The starting design is a nanobody modelled against a largely helical face of its target, the Na+-translocating membrane potential-generating system MpsC domain-containing protein from Actinomycetota. All structures and binding effects described here come from calculation, not experiment.

Target sequence: MTASQRESQGGDLRREISRALVELMKETTGRGPGRARTYINENVIVTLLRDTMTKAERTLLDEDKDEAVRDLRRLFQGVLREQAIETVQRITGRKVLAFLSDHALDPDYAIETFILEPGLTNDGS

Starting nanobody: QVQLQESGGGLVQPGGSLRLSCAASGRIYNPLFVSWFRQAPGKEREFVAVAIWASGNIFYADSVQGRFTVSRDDAKNTVYLQMNSLKPEDTAVYYCAIFALTPAGKGYEYWGQGTQVTVSA

Backbone model:
Amino acid sequence: MTASQRESQGGDLRREISRALVELMKETTGRGPGRARTYINENVIVTLLRDTMTKAERTLLDEDKDEAVRDLRRLFQGVLREQAIETVQRITGRKVLAFLSDHALDPDYAIETFILEPGLTNDGS
Amino acid sequence: QVQLQESGGGLVQPGGSLRLSCAASGRIYNPLFVSWFRQAPGKEREFVAVAIWASGNIFYADSVQGRFTVSRDDAKNTVYLQMNSLKPEDTAVYYCAIFALTPAGKGYEYWGQGTQVTVSA
Repeated sequence: MTASQRESQGGDLRREISRALVELMKETTGRGPGRARTYINENVIVTLLRDTMTKAERTLLDEDKDEAVRDLRRLFQGVLREQAIETVQRITGRKVLAFLSDHALDPDYAIETFILEPGLTNDGS
Repeated sequence: QVQLQESGGGLVQPGGSLRLSCAASGRIYNPLFVSWFRQAPGKEREFVAVAIWASGNIFYADSVQGRFTVSRDDAKNTVYLQMNSLKPEDTAVYYCAIFALTPAGKGYEYWGQGTQVTVSA
């Protein structure tokens, strides 16, 4: 088995998750992120998003209203939470045990982390 | 389809007050926040205020802080912008916009047509 074969199979899953989360965010906020990249390490999935600012958030940031931008981000994270978890569960077929979301304003990044049930137990019990 | 309509604009002397209303023609499902903008002739549209319903927090542009207040009347399905201590530089067309979710969880933004505010002696 080659590294190229693993990359291809993992690449398909990563692309599907990225595409689905971008579409979800676009539908919910009216503007999706410009870039998305998903990383998978066993039961940890991280999607890094770039160019995530909505027009309203950019306006507030330009007015030095950082707290308002953070407040809107918390609002949207709350709205998106259930649907994001459901999306990842549907695509992976695995239960999401935790969802963690955070952001940076400058540069514009958001990070969406999913902790899934493990594929296999290592405890020997 | 639900439409927003601003009203309450007009001509007022410097130092005066106006209260703008933003009324929806029907029910908006799960509104998340309301924004007020304004646009003077020959200028770009400018942020005035945003009120975030879930948190109850309201944020204002520096140019209007302390003079303008956003409030709402849920029984009348109406949002207000109280404008006090008006100045000639407040002269503009004022717009409201409401961002809401549909029952399917999709974001939708409703815009009003605007109401003129003119502040001059």

Numbering runs sequentially along each chain, without an antibody scheme. The nanobody's Phe33 in CDR1 rests on target Leu72 and Phe76. In CDR2, Val50, Ile52 and Phe59 cover target Leu60, Glu67, Ala68, Asp71 and Leu72, while Ser55 and Asn57 hydrogen bond to Asp71. From the framework, Phe47 lies against target Thr59, Leu60 and Glu63, and Tyr60 and Asp62 hold target Lys65. CDR3 places Phe99 on target Thr29 and Phe76, Leu101 on Val79, and Lys106 and Gly107 at Glu27. This design is the current lead, and each new design is built on and compared with the lead of the moment.

Ile52Phe + Ala54Pro, both in CDR2, gives weaker predicted binding. Ile52 sits against target Asp71 and Leu72, and Ala54 only grazes Leu75. The variant has no reliable pose, so its new contacts are unknown. The ring may crowd the target helix, or proline may distort the loop, but the pair cannot separate these effects.

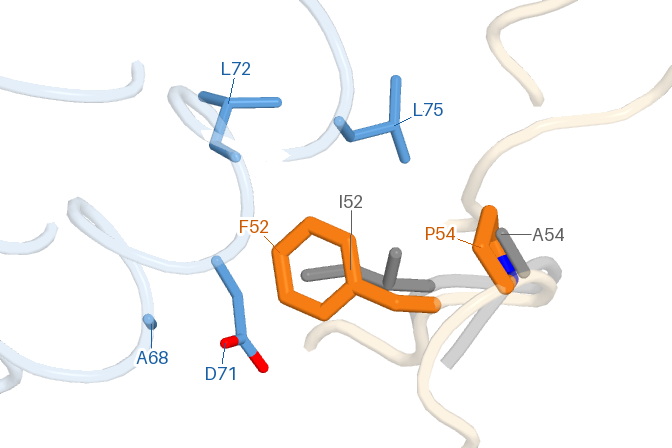
Ile52Phe + Ala54Pro near target Asp71, Leu72 and Leu75, with old side chains gray, new ones orange and target residues blue. Each close-up shows one of several predicted models, with close polar atoms joined by dashes; the text goes by what most predictions agree on, which may be fewer bonds.

Gly105Asn in CDR3 is predicted to be advantageous. The glycine only brushes target Glu27, Thr28 and Gln83, whereas asparagine lies against Gln83 and hydrogen bonds to it. Amides can both donate and accept hydrogen bonds, which probably makes this a good use of a nearly idle position. The design becomes the current lead.

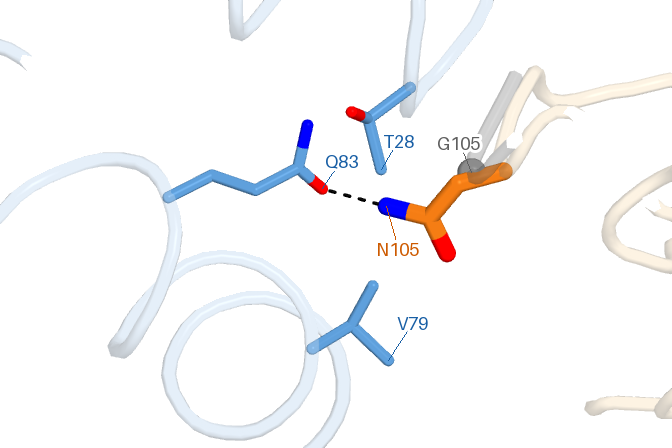
Gly105Asn with target Thr28, Val79 and Gln83.

Ile52Tyr scores far below the current lead. Isoleucine's fit against target Asp71 and Leu72 gives way to a complex that cannot be modelled with confidence. Here the mutation stands alone, and together with the earlier phenylalanine design it suggests that this spot suits a compact aliphatic side chain better than a ring.

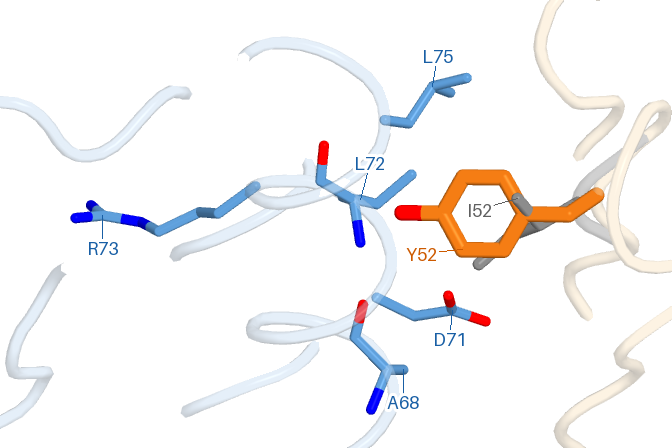
Ile52Tyr laid onto the earlier design's pose, beside target Ala68, Asp71, Leu72 and Leu75.

Phe59Arg + Asn105Asp is strongly disfavored by the calculation. In the lead, Phe59 covers target Glu67 and Ala68, and Asn105 bonds to Gln83. No dependable pose emerges for the variant. Arginine might seem suited to the acidic helix, but it gives up a flat nonpolar face, while aspartate cannot donate a hydrogen bond as asparagine can. Either loss could be responsible.

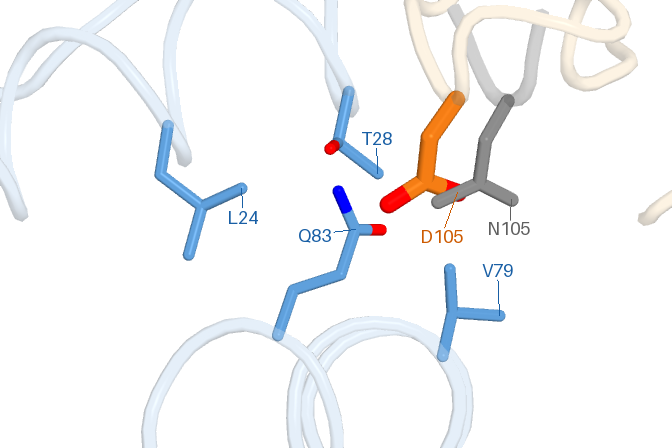
Asn105Asp laid onto the earlier design's pose, near target Thr28, Val79 and Gln83.

With Asn105Tyr + Gly107Tyr, predicted binding is much weaker. The mutations remove the amide that meets target Gln83 and put a ring where the nanobody's backbone hydrogen bonds to that of target Glu27 and Thr28. The variant's placement is uncertain. Such a close approach of main chains may leave little room for bulk, though neither tyrosine is tested alone.

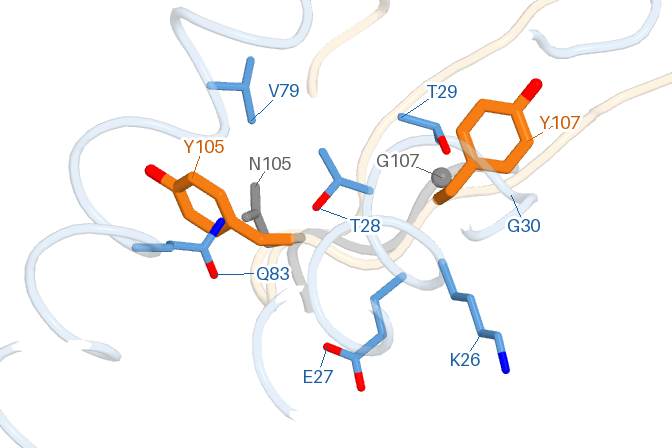
Asn105Tyr + Gly107Tyr with target Glu27, Thr28, Thr29 and Gln83.

The calculation finds Val50Pro highly damaging. Val50 touches target Leu60 from the start of CDR2, and with proline there the nanobody finds no convincing position. Proline lacks a backbone NH and fits poorly within a strand, so it may disturb the structure supporting the loop as well as the nonpolar contact.

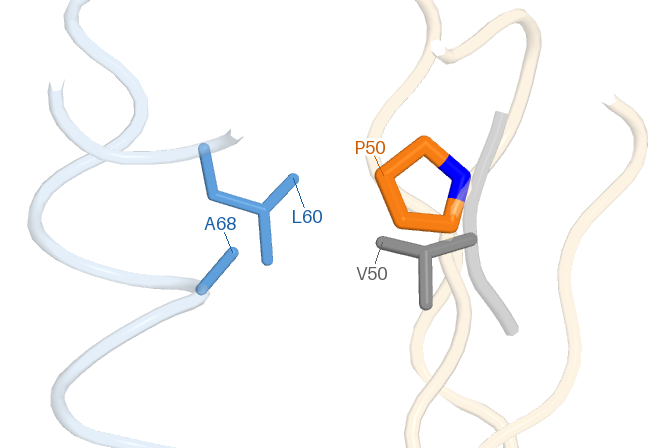
Val50Pro laid onto the earlier design's pose, near target Leu60 and Ala68.

Phe33Tyr in CDR1 scores above the current lead and replaces it. In the preceding lead, phenylalanine contacts target Ala56, Leu72 and Phe76. Tyrosine keeps Leu72 and Phe76, so an aromatic ring still covers this hydrophobic patch. Its hydroxyl shows no new hydrogen bond to the target, and the contacts do not explain the gain.

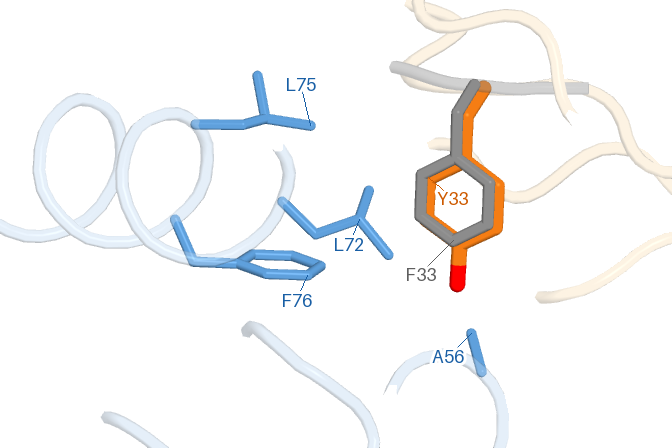
Phe33Tyr among target Ala56, Leu72, Leu75 and Phe76.

Gly107Ile makes predicted binding much weaker. Isoleucine reaches target Thr28, Phe76 and Val79, but the glycine's backbone hydrogen bonds to Glu27 and Thr28 disappear. Elsewhere, the nanobody's Phe47 loses target Glu63 and its Phe99 loses Thr29. The side chain seems to hold the main chains apart, at a cost that its new nonpolar contacts do not repay.

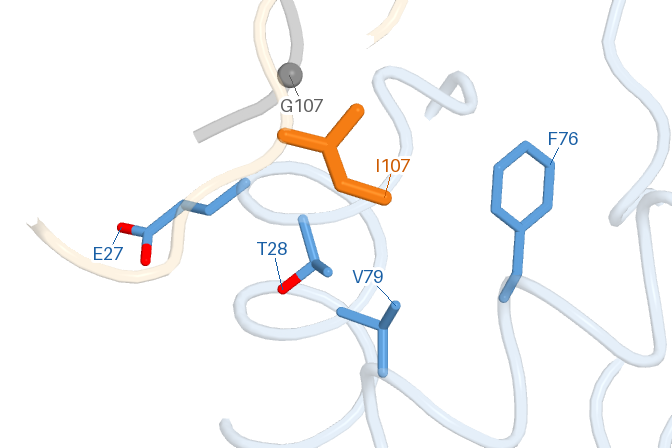
Gly107Ile with target Glu27, Thr28, Phe76 and Val79.

Ala54Leu + Phe99Glu falls far below the current lead in the calculation. Ala54 has only a glancing contact with target Leu75, while Phe99 is seated on Thr29 and Phe76. The variant yields no trustworthy pose. Replacing a ring with a carboxylate beside a hydrophobic surface is the likelier problem, since burying charge is costly, but the leucine may contribute.

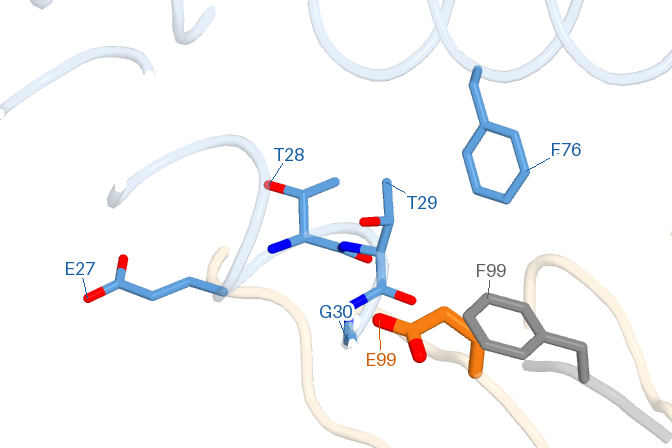
Phe99Glu near target Thr28, Thr29, Gly30 and Phe76.

Phe59Ile + Asn105Gln is predicted to be very damaging. In the current lead, Phe59 spans target Glu67, Ala68 and Asp71, and Asn105 bonds to Gln83 and, through a backbone hydrogen bond, to Thr28. Both mutations look conservative, yet the binding mode becomes uncertain. Isoleucine may cover the helix less well than a ring, or the longer amide may be misplaced.

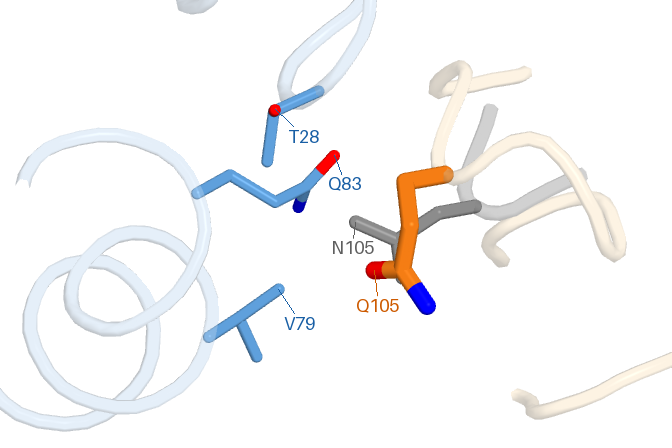
Asn105Gln with target Thr28, Val79 and Gln83.

Asn105Arg is predicted to be tolerated, scoring about level with the current lead, which is retained. Arginine keeps the packing and hydrogen bond with target Gln83 and adds a salt bridge to Glu82. However, the backbone bond to Thr28 goes, and the nanobody's Phe47 loses target Thr59, so gains and losses may cancel. Length alone is apparently no obstacle at position 105, which casts more suspicion on the partner mutations in the earlier pairs.

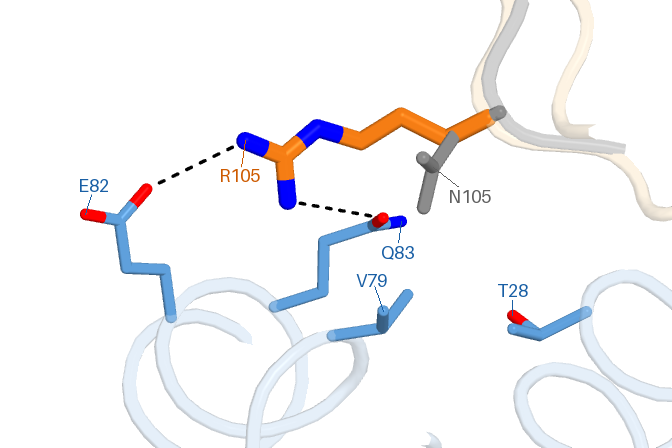
Asn105Arg with target Thr28, Val79, Glu82 and Gln83.

The calculation favors Phe99Tyr + Thr102Asp, both in CDR3. Tyr99 keeps the ring's contacts with target Thr29 and Phe76 and adds hydrogen bonds to the backbone of Thr28, Thr29 and Gly30. A hydroxyl is well suited to the exposed backbone groups where a helix ends. The nanobody's Leu32 also gains target Phe76, while its Phe47 loses Thr59. Position 102 makes no lasting target contact before or after, so tyrosine is the more plausible cause, although it is not tested alone. Both mutations enter the current lead.

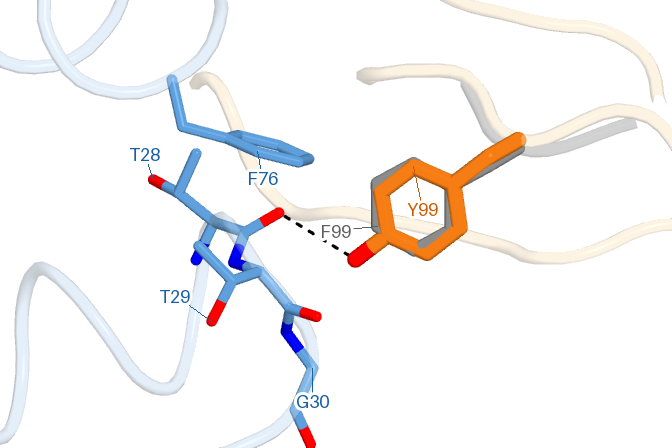
Phe99Tyr with target Thr28, Thr29, Gly30 and Phe76.

Predicted binding is far weaker with Tyr108Pro + Glu109Asp. Neither original residue touches the target consistently, and the variant cannot be placed reliably, so direct contacts offer no explanation. These positions follow Gly107, and changing them, particularly to proline, may reshape the part of CDR3 that meets target Glu27.

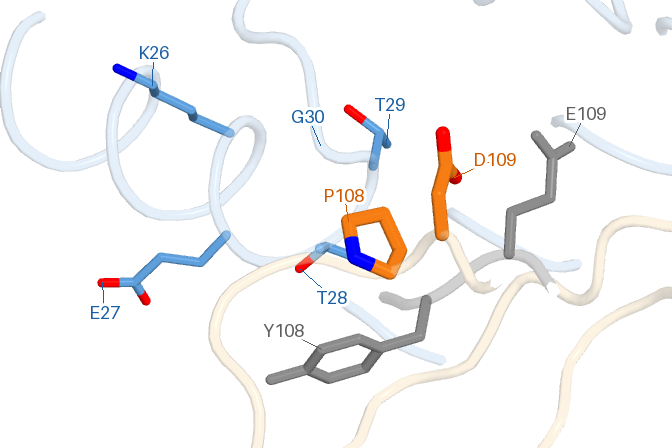
Tyr108Pro + Glu109Asp near target residues Lys26 through Gly30.

Gly107Leu is heavily disfavored by the calculation. Leucine lies against target Thr28 and Thr29, the backbone bond to Glu27 is lost, and the nanobody shifts. Its Leu32, Phe47 and Val50 lose target Phe76, Glu63 and Leu60, respectively. Phe47 regains Thr59, and Asp62 gains a backbone hydrogen bond to target Glu63, but this brings like charges together. As with isoleucine, bulk at position 107 appears to unsettle distant parts of the interface.

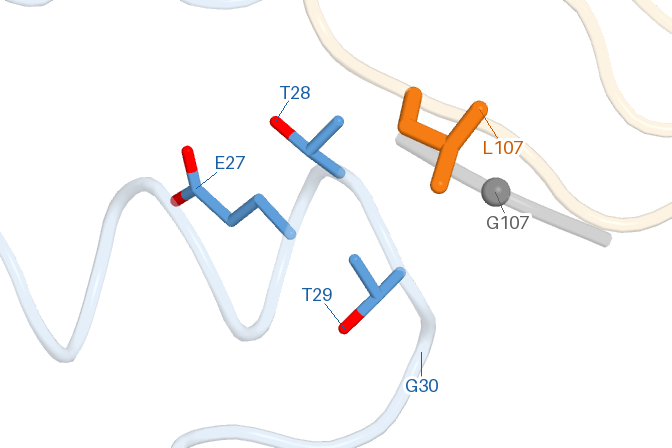
Gly107Leu with target Glu27, Thr28, Thr29 and Gly30.

Ser55His in CDR2 scores below the current lead. Serine hydrogen bonds to target Asp71, whereas histidine loses that bond and only skims Arg74. The short hydroxyl probably sits at a distance from the carboxylate that the larger ring cannot match. The lead keeps its serine.

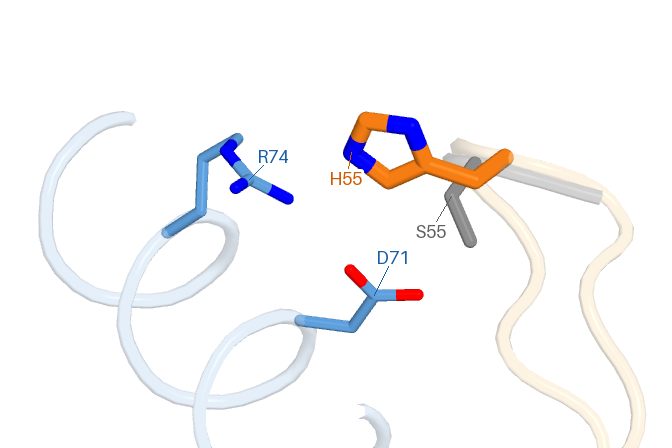
Ser55His with target Asp71 and Arg74.

The best design overall carries Phe33Tyr + Phe99Tyr + Thr102Asp + Gly105Asn. It scores far above the starting nanobody, and its interface is modelled with confidence.

Final nanobody: QVQLQESGGGLVQPGGSLRLSCAASGRIYNPLYVSWFRQAPGKEREFVAVAIWASGNIFYADSVQGRFTVSRDDAKNTVYLQMNSLKPEDTAVYYCAIYALDPANKGYEYWGQGTQVTVSA

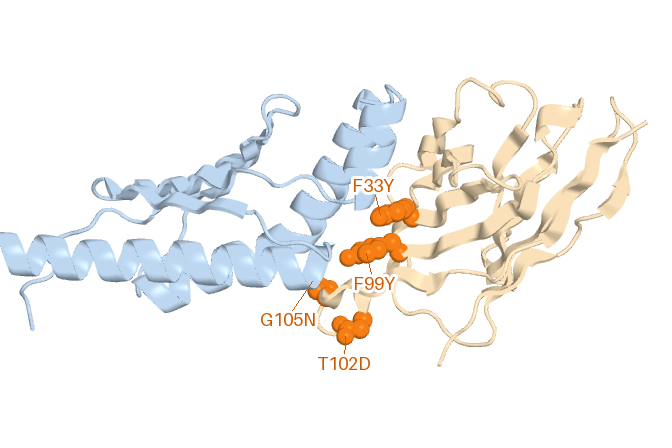
The whole final complex, with the target pale blue, the nanobody pale orange and the side chains that differ from the start as orange spheres.

For this target, the predictions favor a hydrophobic center edged with well-placed hydrogen bonds. The nanobody's Leu32, Tyr33, Ile52, Tyr99 and Leu101 cover target Leu72, Leu75, Phe76 and Val79, with tyrosine favored at 33, a compact aliphatic residue at 52, and at 99 a ring whose hydroxyl reaches the backbone of target Thr28 to Gly30. Nonpolar Phe47 and Val50 cover target Leu60, and Phe59 lies along the helix at Ala68. Around them, the favored design keeps small polar Ser55 and Asn57 on target Asp71, Tyr60 and acidic Asp62 on Lys65, and glycine at 107 for backbone pairing with Glu27. At 105, asparagine or arginine can engage target Gln83.

The predictions argue against bulky side chains at nanobody position 107, tyrosine at 52, histidine at 55 and proline at 50. With less certainty, because the mutations come in pairs, they also discourage replacing the rings at 59 and 99 with nonaromatic residues or placing proline at 54 or 108. Above all, they favor additions that preserve the existing hydrogen bonds and packing over new contacts that displace them.